The starting design is a 90-residue helical minibinder set against Peptidase S1 from Paracoccaceae.

Target sequence: MTPLFRNTFAAALIVSLPAFAQAMCPSYQQSGAALSYDAEQAYVPQSTTVIAGGDLDLSSCAEIPGTGYVIENPDFTMQYDALGMGRALEIRVDGDCDTVLLVNTASGEWLFNDDAMEMNPALRIENAASGQYDIWVGTYGTETCEATMTVETF

Starting design: QLSPAQQRAFDRRFSRMLRKALRNSSRVRRRARKAGGSSSSRRFYRLKLAALRALRNSSSSSSRRRRRRRRSAILSLYNFYRQFYLEQKQ

This is the structural model for those sequences.
């Protein structure tokens, strides 16, 4: 009474693992420490401590701008609410060593800076959109150091 | 207009920047030479270098004229940077 099930090939699925898809470059598919700010709150600077640096050499990452050393996951995953205010969003780093800053913006754009007016990296995004900002705080050389990352709107 | 919290944050930022520049004076000089950049950027580095020179030449027993020049150089840098910051705030 049971209909005979049709032929089934036991396809030996040869799952060839990607042989060495080494994640040698920063990835926003992973999360960092969660932050949540809005444009009104961040009109007063919002600061968080971080250890700058990592093992990944940005200069070997063709599609990602910049030089210096970061970890693979973001140091911070920030949710930003622009509140429709049209403000500029500034992300900056102040550390005891030569730091660099890498950001993947809410629109998926990569931004990099290693030197602003203060000898500290800063990125200013005009009319910054609401969304997720992934932030890496790196170092120019292979050293690590304690740093402060600050988010401020203008 | 800065709120008291913003003013305190700015003063801490200025102090940290000045200390870092003092520890890294050769890097400040190199970047000042490399800067194309805006006239504001060049003026900022010039004022920073003047403040650094005044701080490096100071001693605890320096003359009144030397102390006045040091204070003036630091205040010039502070006022320039604070004005630049205020112009960015909306």
């Amino acid at each position: 009474m049971t209909p005979l099930f049709r032929n089934t090939f036991a396809a030996a699925l040869i799952v060839s693992l990607p042989a060495f898809a080494q994640a040698m470059c920063p990835s926003y598919q992973q999360s960092g420490a969660a932050l949540s700010y809005d444009a009104e709150q961040a009109y007063v600077p919002q600061s968080t401590t971080v250890i700058a640096g990592g093992d990944l050499d940005l200069s070997s990452c063709a599609e990602i701008p910049g030089t210096g050393y970061v970890i693979e996951n973001p140091d911070f995953t920030m949710q930003y609410d622009a509140l429709g205010m049209g403000r500029a969003l500034e992300i900056r780093v102040d550390g005891d060593c030569d730091t660099v800053l890498l950001v993947n913006t809410a629109s998926g754009e990569w931004l990099f800076n290693d030197d602003a007016m203060e000898m500290n990296p800063a990125l200013r995004i005009e009319n910054a959109a609401s969304g997720q900002y992934d932030i890496w705080v790196g170092t120019y050389g292979t050293e690590t150091c304690e740093a402060t990352m600050t988010v401020e709107t203008f | 207009q800065l709120s008291p919290a913003q003013q305190r944050a700015f003063d801490r930022r200025f102090s940290r920047m000045l200390r870092k520049a003092l520890r890294n004076s050769s890097r400040v000089r190199r970047r000042a030479r490399k800067a194309g950049g805006s006239s504001s950027s060049r003026r900022f580095y010039r004022l920073k270098l003047a403040a650094l020179r005044a701080l490096r030449n100071s001693s605890s027993s320096s003359s009144r004229r030397r102390r006045r020049r040091r204070r003036s150089a630091i205040l010039s840098l502070y006022n320039f940077y604070r004005q630049f910051y205020l112009e960015q705030k909306q």

The binder's first helix runs from the target's Tyr43 past Asp94 to Glu118. Its second and third helices meet the loop from Asp115 to Met119, and its fourth reaches from that loop to Glu152 and Phe154. Nothing here is measured in a lab: the structures and each outcome come from computed predictions. Every trial makes substitutions in the template, the best design so far.

Does changing the binder's Arg31 to Ser cost any predicted binding? No, it gains binding, and the variant becomes the template. Arginine in the second helix packs against the target's Asp115 and forms a salt bridge with it, whereas serine only grazes it. The binder's Gln88 now rests against the target's Arg124, but the contacts do not clearly explain the gain.

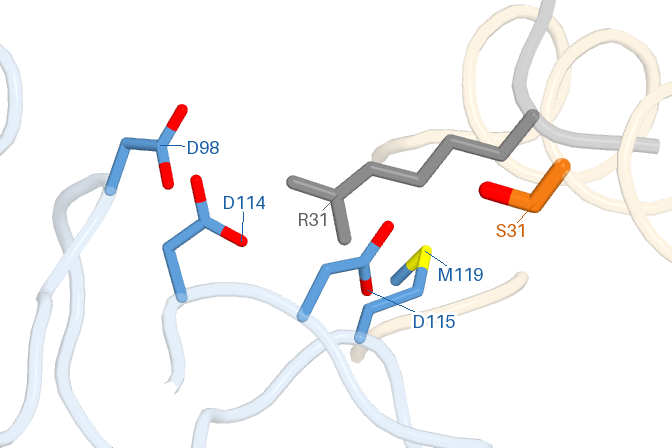
Arg31 to Ser near the target's Asp98, Asp114, Asp115 and Met119, with the old side chain gray, the new one orange and target residues blue. Here and below, any dashes link polar atoms that lie close in one sampled model; the text goes by what most predictions agree on, which may be fewer bonds.

What does Tyr85 to Ile do to the modelled interaction? It loosens it greatly. From the fourth helix, tyrosine hydrogen-bonds to the target's Glu152 and lies against both that residue and Phe154. Isoleucine makes no lasting contact, probably because it lacks the ring's reach and the hydroxyl.

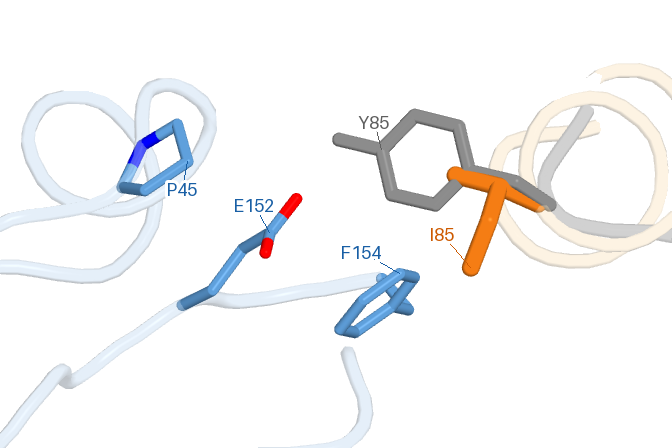
Tyr85 to Ile beside the target's Pro45, Glu152 and Phe154.

Is the Met17 to Tyr variant expected to bind worse? Yes, far worse. Methionine in the first helix lies against the target's Glu118, and with tyrosine there the binder cannot be placed reliably. A rigid ring may not fit where a flexible chain does.

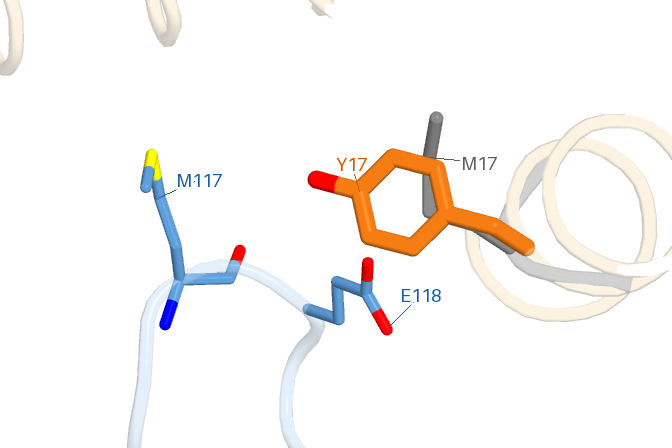
Met17 to Tyr, overlaid on the template's pose, near the target's Met117 and Glu118.

Does Phe44 to Lys cost predicted binding? Yes, a great deal. Phenylalanine in the third helix covers the target's Met117, while lysine pairs with Glu118 instead. The binder shifts, picking up backbone hydrogen bonds elsewhere, and its Arg13 loses hold of Glu118. The new salt bridge seems a poor trade for a nonpolar contact.

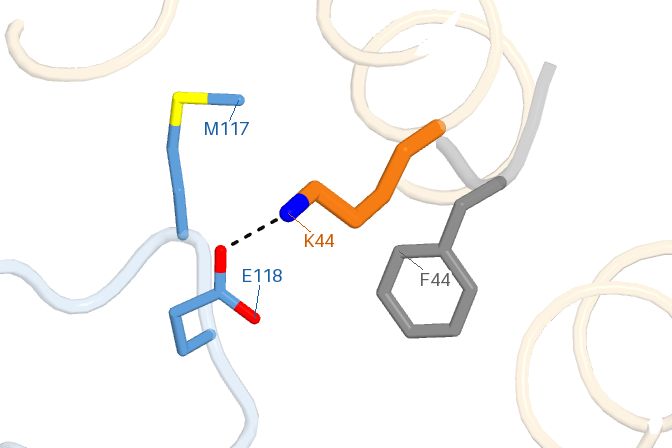
Phe44 to Lys beside the target's Met117 and Glu118.

How does Lys20 to Val affect the computed interaction? It weakens it severely. This first-helix lysine pairs with the target's Asp94, hydrogen-bonds to Asn120 and the Gly95 backbone, and touches Met119. The valine variant has no dependable pose, plausibly because a short, uncharged side chain can supply none of those polar links.

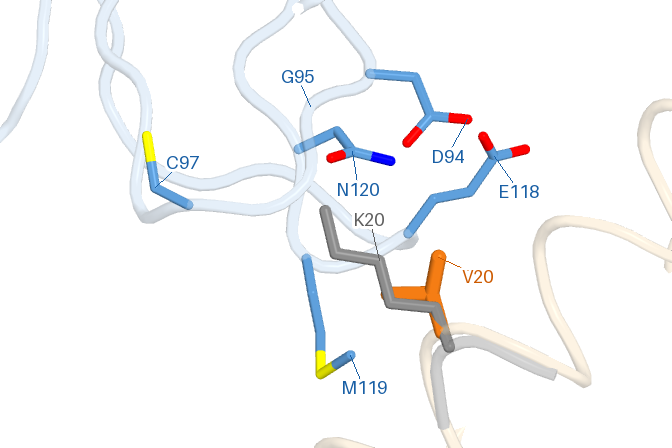
Lys20 to Val, overlaid on the template's pose, near the target's Asp94, Gly95, Met119 and Asn120.

Is the Val28 to Phe variant predicted to bind worse? Yes, worse. Both side chains reach the target's Met119 from the second helix. With phenylalanine, the binder's Asn24 loses contact with that methionine, although Arg27 settles against the target's Asp98. The ring may crowd a spot that valine already fills.

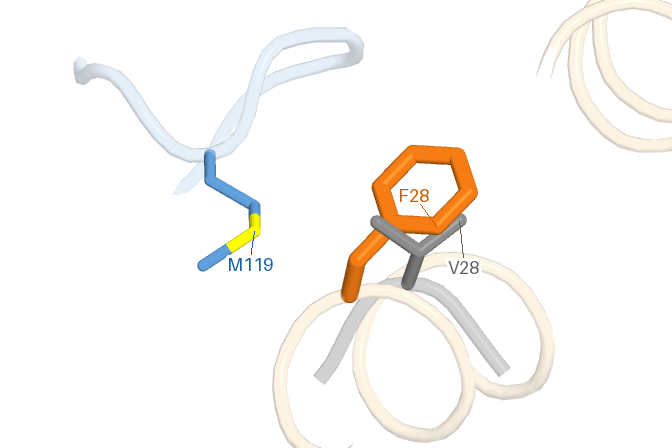
Val28 to Phe beside the target's Met119.

Do Arg27 to Lys, Lys48 to Leu and Tyr85 to Arg together cost modelled binding? Yes, heavily, and no trustworthy pose emerges. In the template, Arg27 bridges to the target's Asp98 and Asp115 and lies on Met119, Lys48 hydrogen-bonds to the Met117 backbone, and Tyr85 holds Glu152 and Phe154. The earlier loss at Tyr85 makes that position a suspect, but this trial cannot separate the three.

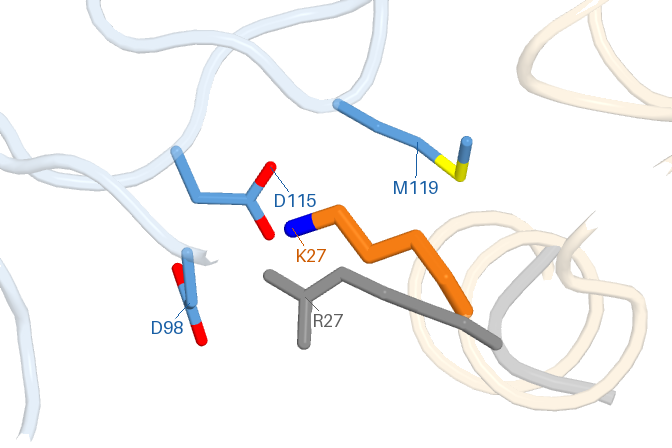
Arg27 to Lys, overlaid on the template's pose, near the target's Asp98, Asp115 and Met119.

What does Lys89 to Trp do to the predicted interaction? It loosens it drastically. At the end of the fourth helix, lysine pairs with the target's Glu152, hydrogen-bonds to the backbones of Tyr43 and Thr153, and nestles against Tyr43 and Phe154. With tryptophan the binder's placement is uncertain. A bulky, neutral ring is unlikely to replace a charged tip among these oxygen atoms.

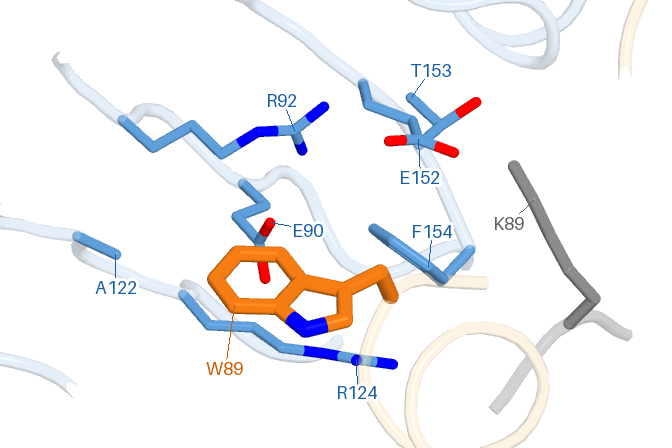
Lys89 to Trp, overlaid on the template's pose, near the target's Arg92, Glu152, Thr153 and Phe154.

Is the Arg16 to Gln variant expected to bind worse? No, about equally, so the template stays. The first-helix arginine forms a salt bridge with the target's Asp94, which glutamine hardly reaches. The bridge may be dispensable because the template's Lys20 also pairs with that aspartate.

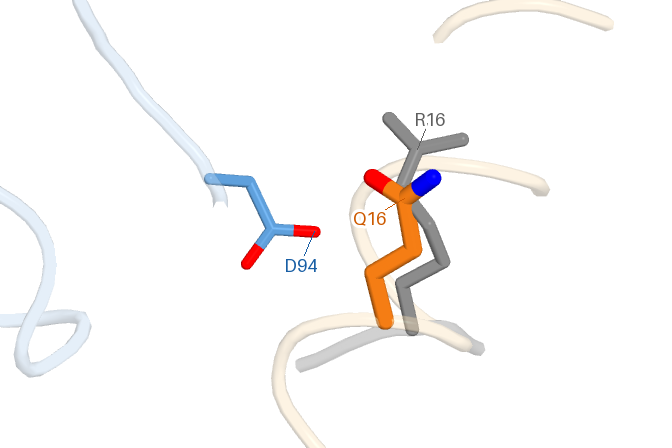
Arg16 to Gln beside the target's Asp94.

Does Ala9 to Leu cost anything in computed binding? No cost; binding holds, and the template keeps alanine. Either residue rests on the target's Pro45 from the first helix, while farther away the binder's Gln88 stops packing against the target's Arg124. The extra bulk apparently fits without adding anything useful.

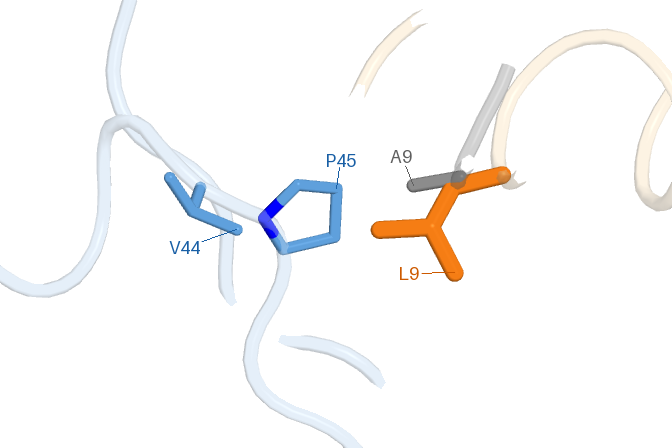
Ala9 to Leu beside the target's Val44 and Pro45.

What does Ala21 to Gly do to the modelled interaction? It tightens it, and the substitution carries forward. Both first-helix residues only brush the target's Met119. The binder's Tyr81 gains contact with the target's Met117, while Lys48 loses its hydrogen bond to that residue's backbone and Gln88 its packing on Arg124. Glycine usually destabilizes a helix, but removing the methyl group may let this one settle differently.

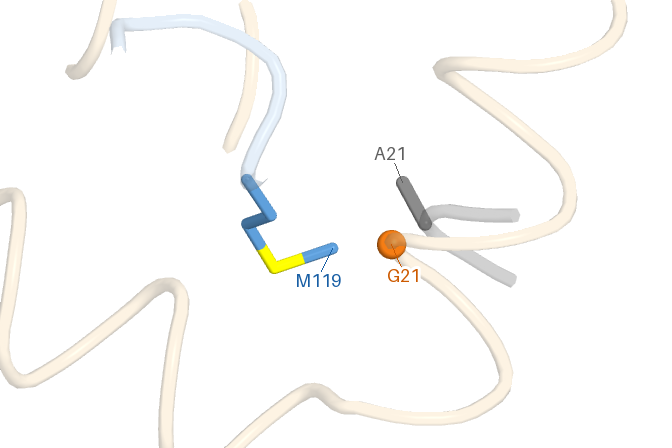
Ala21 to Gly beside the target's Met119.

Is a variant combining Lys48 to Leu, Ser60 to Arg and Gln88 to Glu predicted to bind worse? No, better, and all three enter the template. In the third helix, leucine lies against the target's Met119, which lysine scarcely touches. In the fourth, glutamate turns a hydrogen bond with the target's Arg124 into a salt bridge and stays against Phe154. Loop position 60 has no lasting target contact either way.

Elsewhere, the binder's Arg30 pairs with the target's Asp98, and Lys34 with Asp114 and Asp115, while Arg13 lets go of Glu90 and Asn24 of Met119. Nonpolar packing and charge pairing are both plausible contributors, but no single substitution can be credited.

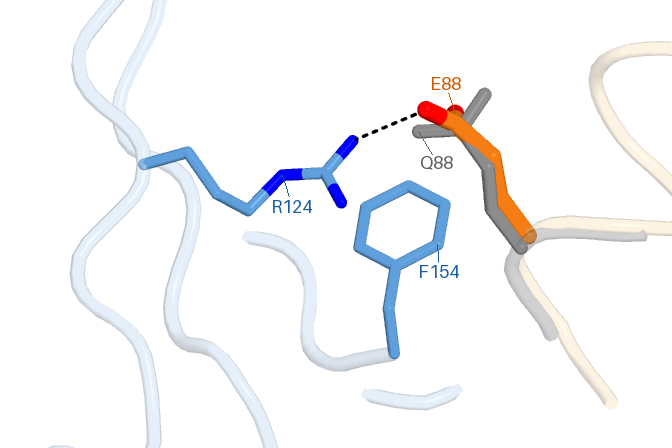
Gln88 to Glu beside the target's Arg124 and Phe154.

On this template, does Phe44 to Lys cost predicted binding? Yes, binding is lost, though less than before. This time lysine keeps the contact with the target's Met117, but the binder's Arg30 and Lys34 lose their bridges to the target's Asp98 and Asp114, respectively. Both trials suggest that an aromatic ring suits this methionine better than a charged chain.

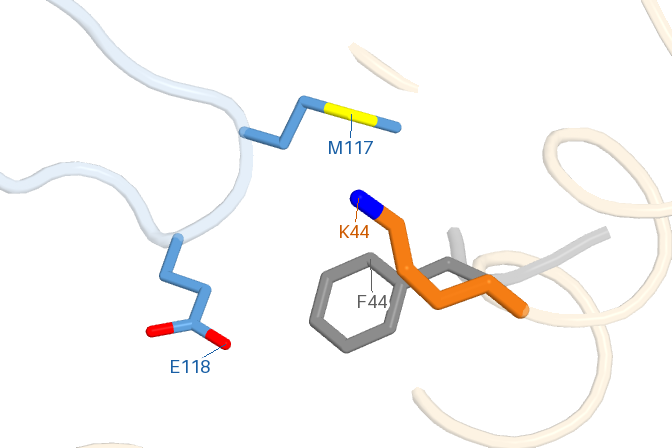
Phe44 to Lys beside the target's Met117 and Glu118.

How does Arg13 to His affect the computed interaction? It loosens it sharply. The first-helix arginine lies against the target's Arg92, despite their like charges, and forms a salt bridge with Glu118. Histidine keeps only packing on Glu118, and the binder's Lys20, Leu48 and Tyr81 also lose contacts. Arginine's length and charge seem to outweigh any repulsion.

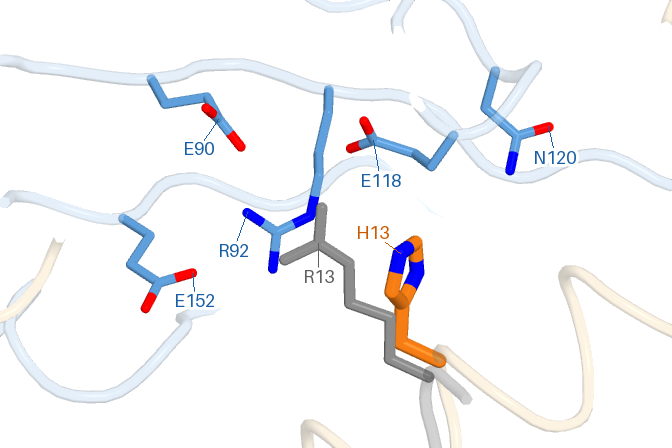
Arg13 to His near the target's Glu90, Arg92 and Glu118.

Is the Ser72 to Ala variant expected to bind worse? No, about equally, and serine stays. Neither residue at this fourth-helix position has a steady contact with the target, which probably explains the indifference.

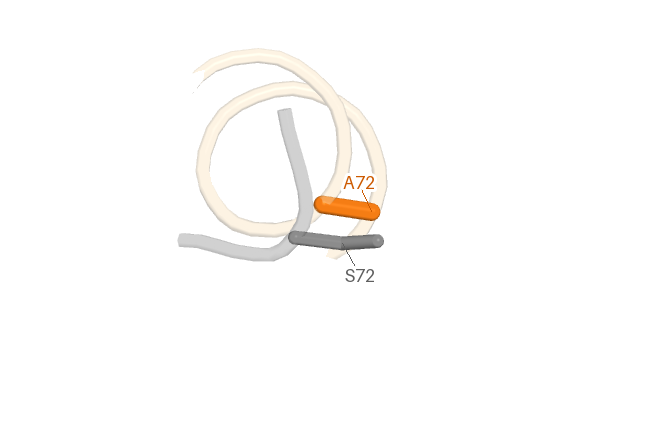
Ser72 to Ala, with no target residue close enough to draw.

The best design overall carries Ala21 to Gly, Arg31 to Ser, Lys48 to Leu, Ser60 to Arg and Gln88 to Glu. It is predicted to bind far better than the start, with a confidently modelled interface in which Ser31 now hydrogen-bonds to the target's Asp115.

Final design: QLSPAQQRAFDRRFSRMLRKGLRNSSRVRRSARKAGGSSSSRRFYRLLLAALRALRNSSRSSSRRRRRRRRSAILSLYNFYRQFYLEEKQ

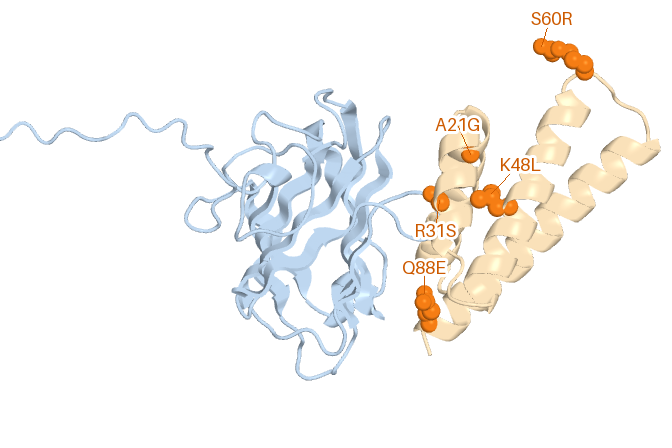
The final complex, with the target pale blue, the binder pale orange and side chains that differ from the start as orange spheres.

Against this target, the predictions favor long, positively charged binder side chains at particular acidic spots: Arg13 at Glu118, Lys20 at Asp94, and Lys89 at Glu152. Not every salt bridge earns its place, since Arg16 is replaceable and position 31 does better with serine.

They also favor nonpolar cover for the target's methionines, with the binder's Phe44 on Met117 and the modestly sized Val28 on Met119, alongside a flexible Met17 against Glu118 and Tyr85 spanning Glu152 and Phe154. Glycine is preferred to alanine at binder position 21, while Leu48 and Glu88 have support only as part of a group. The substitutions to avoid put bulky rings at binder positions 17, 28 or 89, lysine at 44, or shorter side chains at 13, 20 or 85.